The target is the sigma 54 modulation protein / S30EA ribosomal protein from an unclassified Candidatus Accumulibacter.

Target sequence: MRMKIQIQIQVISLPRAAALRRHASAQIKAALLRFPDIVESVSVQLSDITGPDRGGVDKLCRTVIRFRHSALWLIEELGSDMHQVIDRAANRVQECVSRQASCRPT

Starting antibody Fv, numbered sequentially along each chain: VH: EVQLQQSGAELVKPGASVKLSCKASGYDITFNPMYWVKQRPGQGPEWIGEIFALFDSTKFNEKFKSKATLTVDKSSSTAYIQLSSLTSEDSAVYYCSSFILTSRDNPFYIYWGQGTTLTVSS VL: DVVMTQTPKFLLVSAGDRVTITCKASQSVSNYLAWYQQKPGQSPKLLIYYASNRATGVPDRFTGSGYGTDFTFTISAVQAEDLAVYFCQQLYSLPTTFGGGTKLEIK

Co-folded model of the target and the binder:
Amino acid sequence: MRMKIQIQIQVISLPRAAALRRHASAQIKAALLRFPDIVESVSVQLSDITGPDRGGVDKLCRTVIRFRHSALWLIEELGSDMHQVIDRAANRVQECVSRQASCRPT
Amino acid sequence: EVQLQQSGAELVKPGASVKLSCKASGYDITFNPMYWVKQRPGQGPEWIGEIFALFDSTKFNEKFKSKATLTVDKSSSTAYIQLSSLTSEDSAVYYCSSFILTSRDNPFYIYWGQGTTLTVSS
Amino acid sequence: DVVMTQTPKFLLVSAGDRVTITCKASQSVSNYLAWYQQKPGQSPKLLIYYASNRATGVPDRFTGSGYGTDFTFTISAVQAEDLAVYFCQQLYSLPTTFGGGTKLEIK
Repeated sequence: MRMKIQIQIQVISLPRAAALRRHASAQIKAALLRFPDIVESVSVQLSDITGPDRGGVDKLCRTVIRFRHSALWLIEELGSDMHQVIDRAANRVQECVSRQASCRPT
Repeated sequence: EVQLQQSGAELVKPGASVKLSCKASGYDITFNPMYWVKQRPGQGPEWIGEIFALFDSTKFNEKFKSKATLTVDKSSSTAYIQLSSLTSEDSAVYYCSSFILTSRDNPFYIYWGQGTTLTVSS
Repeated sequence: DVVMTQTPKFLLVSAGDRVTITCKASQSVSNYLAWYQQKPGQSPKLLIYYASNRATGVPDRFTGSGYGTDFTFTISAVQAEDLAVYFCQQLYSLPTTFGGGTKLEIK
């Protein structure tokens, strides 16, 4: 059962971009698997941000979901390890999408 | 700081075309859709369409599909709307807007330009 | 297209009065409903998103409620600086559509 969902992963100034792109793509595809017909597109931006925090909490994952009914949702995750940040973002994508599949009780 | 800075007012004659600009700063202009909105005096706004440059995608209100062309120049971080075959009905303020509604617990991003007044006068 | 019917079109009130504005959608838009304030010569300013959440910096006297097709916007005690046009926007489906607006004037 195949629905065409456009997925784009942008990696901005991070090492091992190809590996990060593959991981993010795999995680997003898994998050969308159970609700294949309500999402039109997902864009993910992976970046290293500048801030006053010395603790290395500087990895940002911004995810924009376009639903087929045209609503847009933004999910942001911040942390010190980009793989963990990506995994948390994907979990929130799955939660968001499952809530939208239920429609009314959000 | 995120800003949408629009080009200055235009006075044009019927039948002409005009290209209005919206320069984005503080974020990647391609990351979310750029909306264009028309507002005539004393009337509610009308959505013209959007350009989502990341996906090379445009979507239009059918009312404006033959009137408007939307483009983005990523290198200058600038979105454009071109309006063709102008009539007095095209006289309005035109806004660019970029926004995403989020869940109730998260901040959202809504940005509006200051608007560009277009006057089509014979 | 989703038609947003906004009432009333005009209100003349005294400072301190409670104002209620409604928007009805021709089909469900869930909670994807925003409320705007537009002062003369300015771009719209977001007051309420997701039907009931106040945007950053918006005073407590502005509230919104509703889900589905029926939405209400309230100013609990109108102040002189609230003179503006107010309108709703549904962000559920394209074309995204706006209410016709409510012009609020203060005696």

All structures and outcomes here are predictions, and none rests on a measurement.

The first mutant carries VH L54V and VL Y92R. It outperforms the starting design in silico. The shorter VH Val54 stays against target Gln8 but gives up Gln10 and Ser43. VL Arg92, like the tyrosine before it, packs and hydrogen-bonds with target His69, and it adds a backbone-to-backbone hydrogen bond with Ala71. Neither replacement can be credited alone, and this mutant becomes the reference.

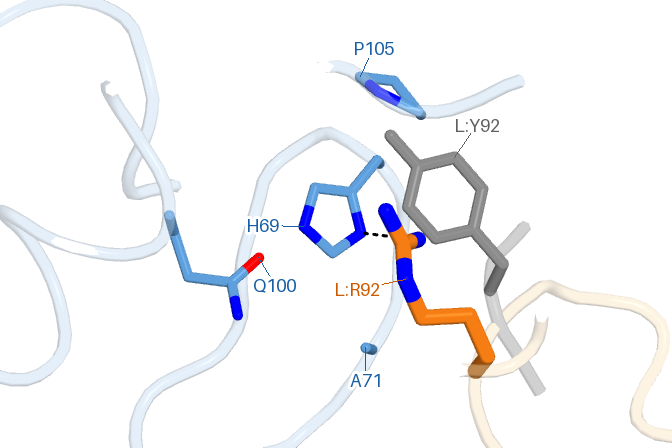
VL Y92R, with the old side chain gray, the new one orange, and target His69, Ala71, Gln100 and Pro105 blue. The close-ups each come from a single predicted structure, whose polar contacts are dashed; the text goes by what most predictions agree on, which may be fewer bonds.

With VL N31E and the reversion VL R92Y, predicted affinity rises. VL Asn31 has no steady partner, whereas Glu31 forms a salt bridge with Arg99 on a target helix, a plausible source of the gain. The restored VL Tyr92 lies against target His69 and Pro105 and keeps the backbone bond to Ala71, so that bond does not require arginine. Both replacements enter the reference.

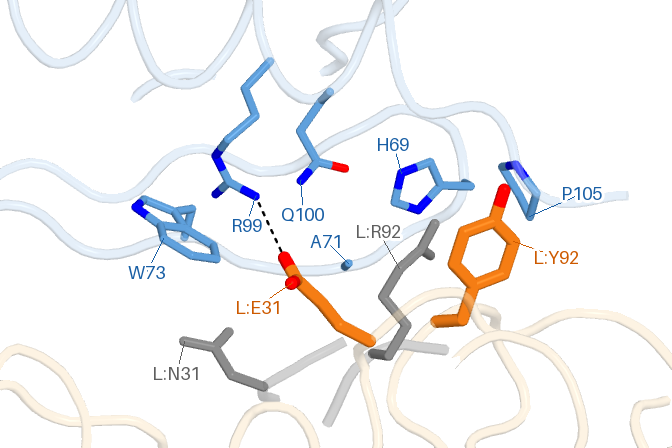
VL R92Y and N31E near target His69, Ala71, Trp73, Arg99 and Pro105.

VH E50R is tried with VH P107R, and the mutant underperforms badly in silico. No reliable bound structure emerges, so its contacts are unknown. In the reference, VH Glu50 pairs with target Arg66, while VH Pro107 has no stable contact. Turning that salt bridge into a meeting of positive charges is a likely cost, though the second arginine may also contribute.

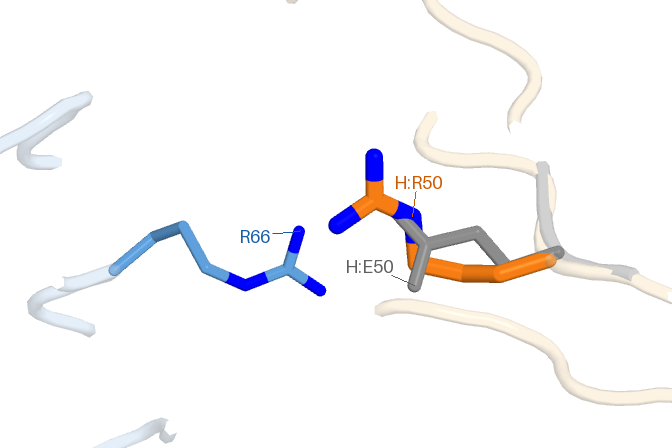
VH E50R beside target Arg66, with the mutant laid onto the reference pose.

The pair VL Y92T and S93N reduces predicted binding. VL Thr92 still rests against target His69 but lacks the backbone hydrogen bonds that the tyrosine makes to His69 and Ala71. VL residue 93 only grazes the target as either serine or asparagine. A large side chain at VL 92 may help hold the loop in its bonding position, as both tyrosine and arginine support the Ala71 bond.

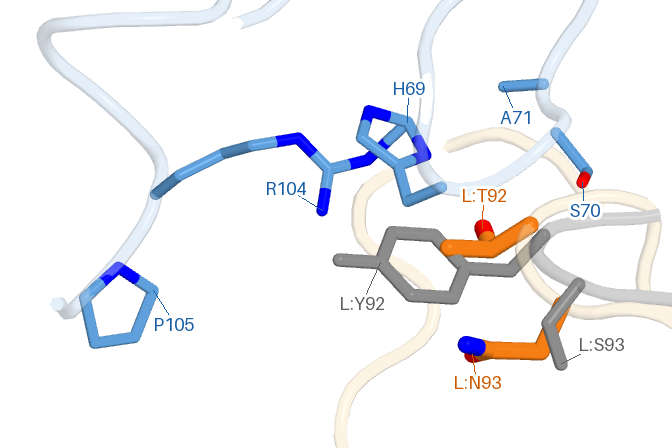
VL Y92T and S93N with target His69, Ser70, Ala71, Arg104 and Pro105.

VL T96F alone leaves predicted binding essentially unchanged. The phenyl ring reaches target Ser70, where threonine has no steady contact, but packing against this small polar residue brings no evident benefit. The reference keeps threonine.

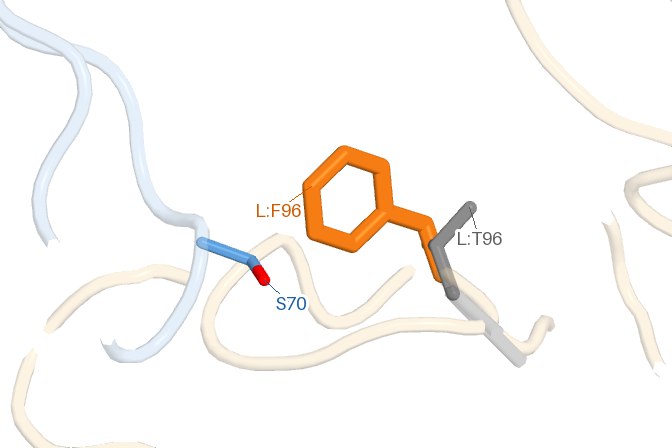
VL T96F next to target Ser70.

Combining VH F108Y with VL T96F improves predicted binding. VL Phe96 again meets target Ser70. Since it is neutral alone, the gain points to VH Tyr108, by itself or in partnership. The contacts do not explain this: VH Phe108 packs against target Leu74, while the tyrosine has no persistent contact in this model. Both replacements are carried forward.

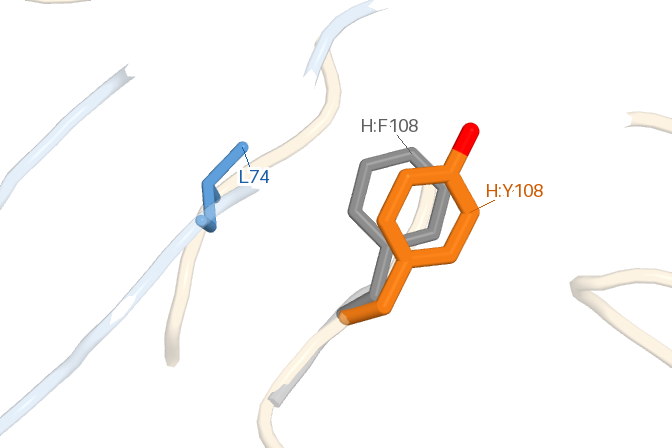
VH F108Y and target Leu74.

The VH P107G mutant outperforms the reference in silico. Neither proline nor glycine holds a contact with the target, but nearby VH Ser103 gains backbone and side-chain hydrogen bonds to target Glu76. Removing the proline ring probably frees CDR-H3 to settle against this strand. VH Gly107 joins the reference.

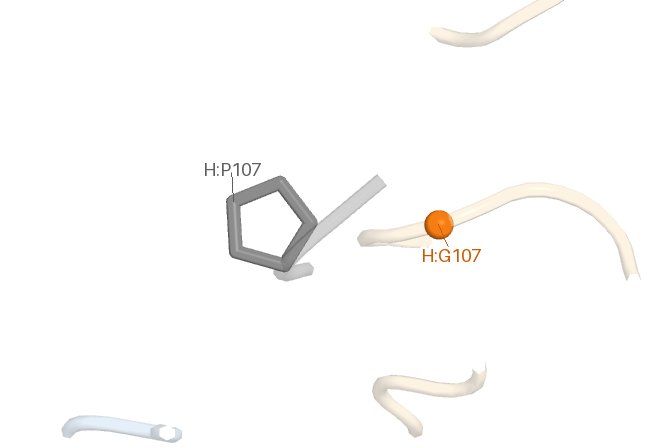
VH P107G, with the old binder laid onto the new pose and no target residue close enough to draw.

With VH Y108F and VL F96L, predicted affinity falls sharply. In the current reference, VH Tyr108 both packs against target Leu74 and hydrogen-bonds to its backbone. Phenylalanine keeps the packing but has no hydroxyl for the bond. VL Leu96 also loses the contact that the ring makes with target Ser70. Either loss may matter, and the reference stands.

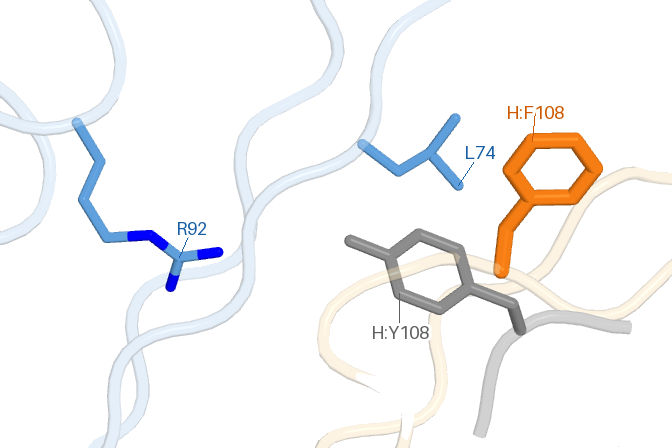
VH Y108F with target Leu74 and Arg92.

Next, VH D28I accompanies VL F96H, and predicted binding is greatly reduced. VH Asp28 hydrogen-bonds to target Gln45, which isoleucine exchanges for a nonpolar contact with target Ile12. VL His96 only brushes target Ser70, where phenylalanine packs. The new hydrophobic contact apparently cannot make up for these losses.

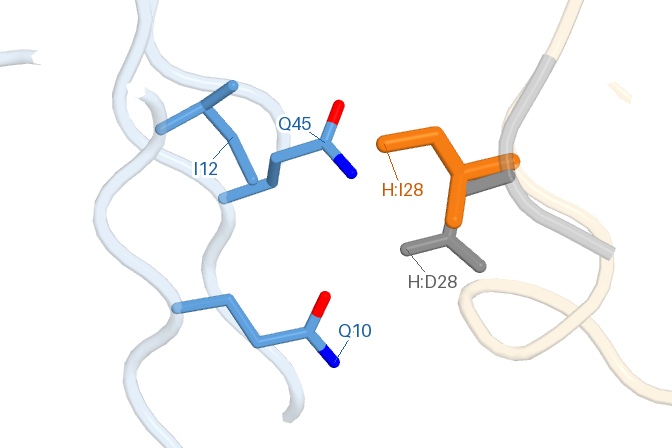
VH D28I among target Gln10, Ile12 and Gln45.

A mutant with VH D28K and VL E31R underperforms by a wide margin in silico. VH Lys28 loses the hydrogen bond to target Gln45. VL Arg31 still lies against target Trp73, but the salt bridge to Arg99 is gone, as expected when the charge is reversed. VH Phe31 also slips away from target Ser43, Val44 and Arg62, so the cost may extend beyond the replaced residues.

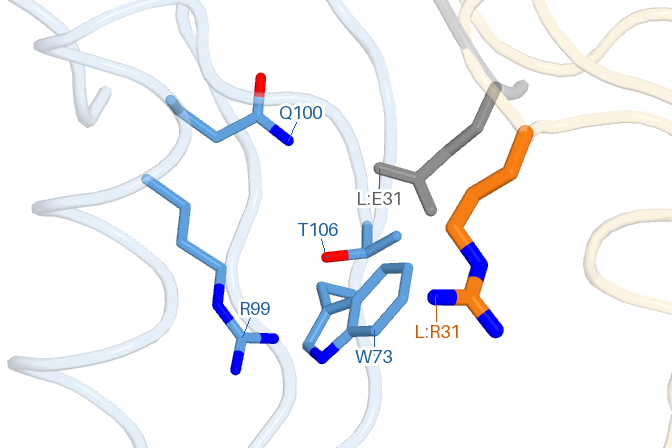
VL E31R with target Trp73, Arg99, Gln100 and Thr106.

VL L91Y and L94I together make predicted affinity fall steeply. Local contacts hardly change: VL residue 91 still skims target Ala71, and VL residue 94 still meets target Ser70. Farther off, VH Ser103 loses its side-chain bond to target Glu76. Extra bulk or altered branching might disturb the loops, but the contacts do not account for so large a drop.

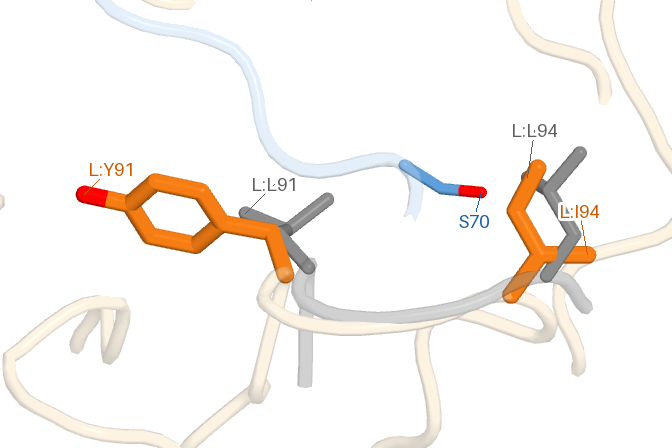
VL L94I and L91Y near target Ser70.

For VH E50S with VL Y32F, predicted binding is reduced. Short, neutral VH Ser50 cannot maintain the salt bridge to target Arg66. VL Phe32 preserves the packing against target Ala71, Trp73 and Gln100 but lacks the hydroxyl that bonds to Gln100. Each replacement removes a polar interaction, and their costs cannot be separated.

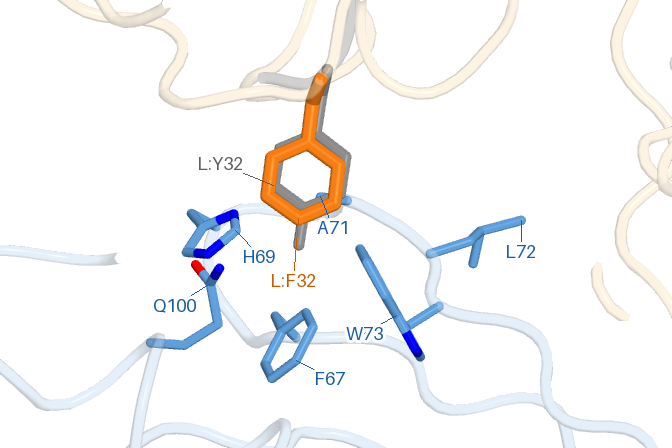
VL Y32F amid target residues including Ala71, Trp73 and Gln100.

Introducing VH F52L and F99M gives a mutant that strongly underperforms in silico. VH Phe52 sits loosely by target Ser41, Val64 and Arg66, whereas leucine packs against target Leu72. VH Met99 loses the contact of Phe99 with target Leu74. The antibody shifts on the target, and VH Phe31 leaves target Ser43, Val44 and Val64. One or both of the original rings may therefore help set the binding orientation.

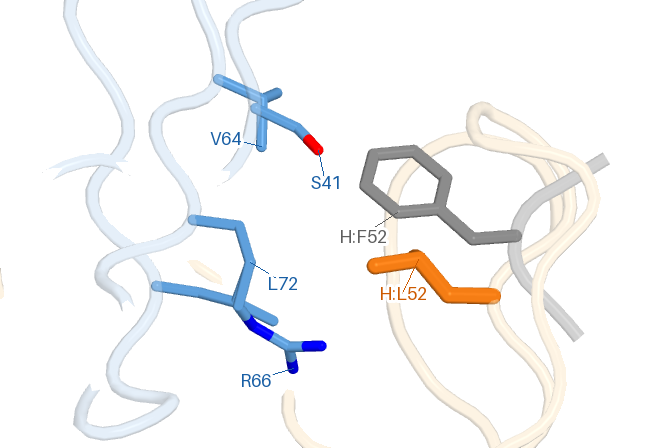
VH F52L with target Ser41, Val64, Arg66 and Leu72.

VL S30P plus Y32R brings a large fall in predicted affinity. VL Arg32 keeps contact with target Trp73 and bonds to the Leu72 backbone, but forfeits the tyrosine's packing against Ala71 and Gln100 and its bond to Gln100. VL Pro30 loses serine's faint contact with target Gln100 and may constrain CDR-L1. A flat aromatic ring seems to fill this site better than a flexible cation.

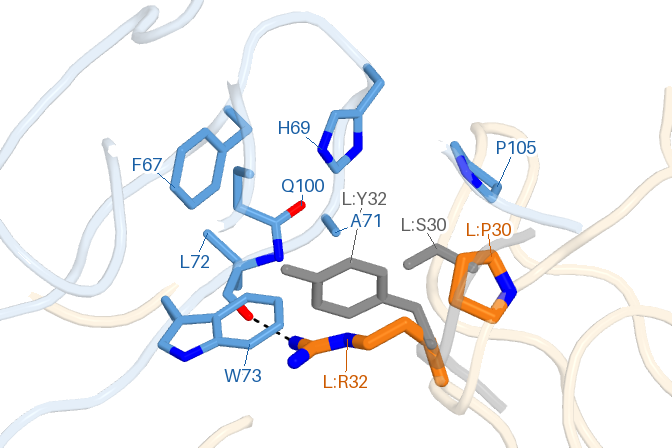
VL Y32R and S30P facing target Ala71, Leu72, Trp73 and Gln100.

When VH F99I is paired with VL E31V, predicted binding is reduced. VH Ile99 retains target Leu74 and adds Leu72, so hydrophobic contact survives there. VL Val31, however, loses the salt bridge to target Arg99 and most of the contact with Trp73. The side-chain bonds from VH Ser103 to target Glu76 and from VH Tyr108 to target Leu74 also vanish. Lost polar interactions are the likelier explanation.

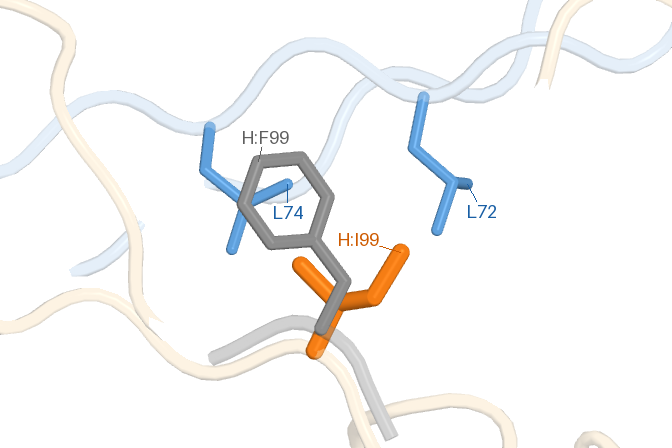
VH F99I beside target Leu72 and Leu74.

The mutant bearing VH P33V and K59I falls far short of the reference in silico. Its placement on the target is too uncertain to read contacts from. In the reference, VH Pro33 rests on target Leu72, and VH Lys59 forms a salt bridge with target Glu40 despite lying near the like-charged Arg66. Isoleucine would remove attraction along with repulsion, and valine could reshape CDR-H1.

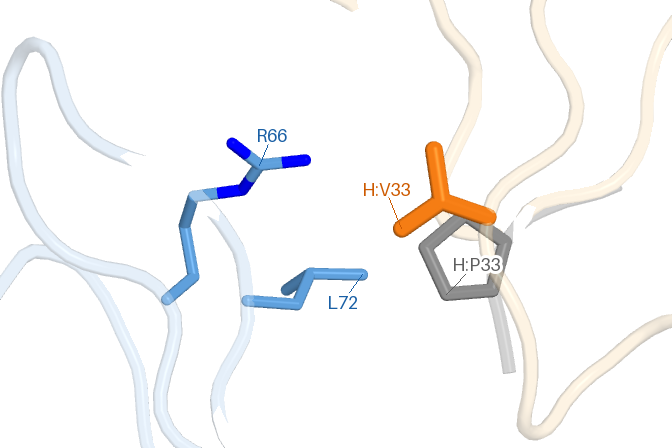
VH P33V with target Arg66 and Leu72.

With VH D28K and K59M, predicted affinity falls markedly. VH Lys28 again lacks the hydrogen bond to target Gln45, and neutral VH Met59 keeps only a glancing contact with target Glu40. VH Ser103 loses its side-chain bond to target Glu76 as well. Any relief of repulsion near target Arg66 appears too small to compensate, and the reference is retained.

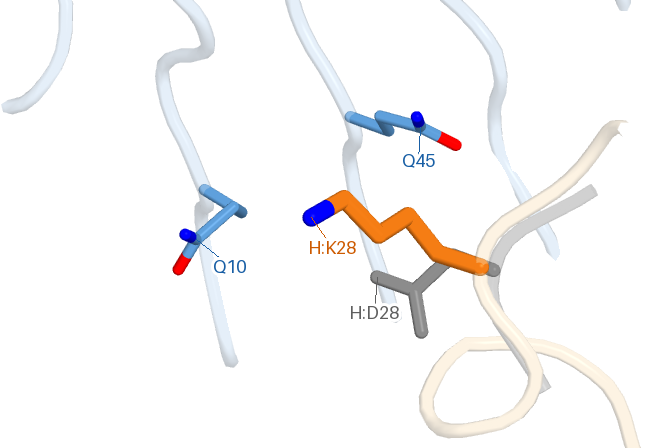
VH D28K near target Gln10 and Gln45.

The best design overall carries VH L54V, P107G and F108Y with VL N31E and T96F. It far outperforms the starting design in silico, and its interface is predicted with confidence.

Final design: VH: EVQLQQSGAELVKPGASVKLSCKASGYDITFNPMYWVKQRPGQGPEWIGEIFAVFDSTKFNEKFKSKATLTVDKSSSTAYIQLSSLTSEDSAVYYCSSFILTSRDNGYYIYWGQGTTLTVSS VL: DVVMTQTPKFLLVSAGDRVTITCKASQSVSEYLAWYQQKPGQSPKLLIYYASNRATGVPDRFTGSGYGTDFTFTISAVQAEDLAVYFCQQLYSLPFTFGGGTKLEIK

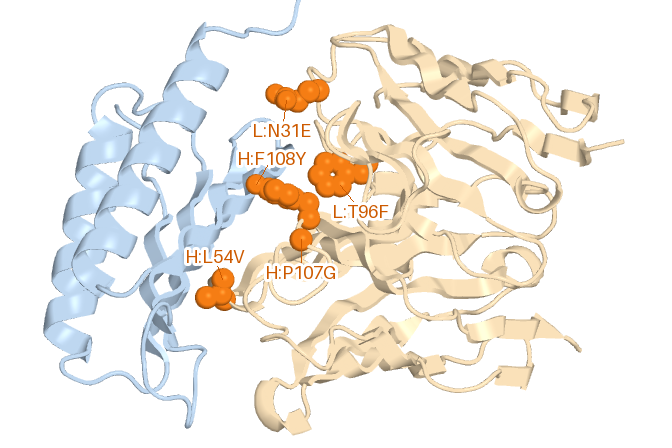
The final complex, with the target pale blue, the binder pale orange and side chains that differ from the start as orange spheres.

The predictions favor a binder that covers the target's strands with aromatic and aliphatic side chains. VH Phe31 spans target residues 43 to 45 and 62 to 64, while VH Val54 and Phe55 cover the area around target Gln8. VH Pro33, Phe99 and Leu101 meet the hydrophobic patch of target Leu72, Leu74 and Ile75, and VL Leu94 and Phe96 rest against target Ser70. Tyrosine suits sites that offer both packing and hydrogen bonding: VH 108 at target Leu74, VL 32 at target Trp73 and Gln100, VL 50 along target residues 72 to 74, and VL 92, whose backbone bonds to target His69 and Ala71.

Around this packing, the models favor matched polar partners: VH Glu50 for target Arg66, VL Glu31 for target Arg99, VH Lys59 for target Glu40 and VH Asp28 for target Gln45. They also prefer glycine to proline at VH 107, apparently because it lets VH Ser103 reach target Glu76.

The evidence on what to avoid comes from paired replacements, so single positions cannot be blamed with certainty. Taken together, the predictions disfavor reversing or neutralizing those charges, removing the hydroxyls at VH 108 and VL 32, trading interface rings for nonaromatic side chains, and reshaping the leucines of CDR-L3.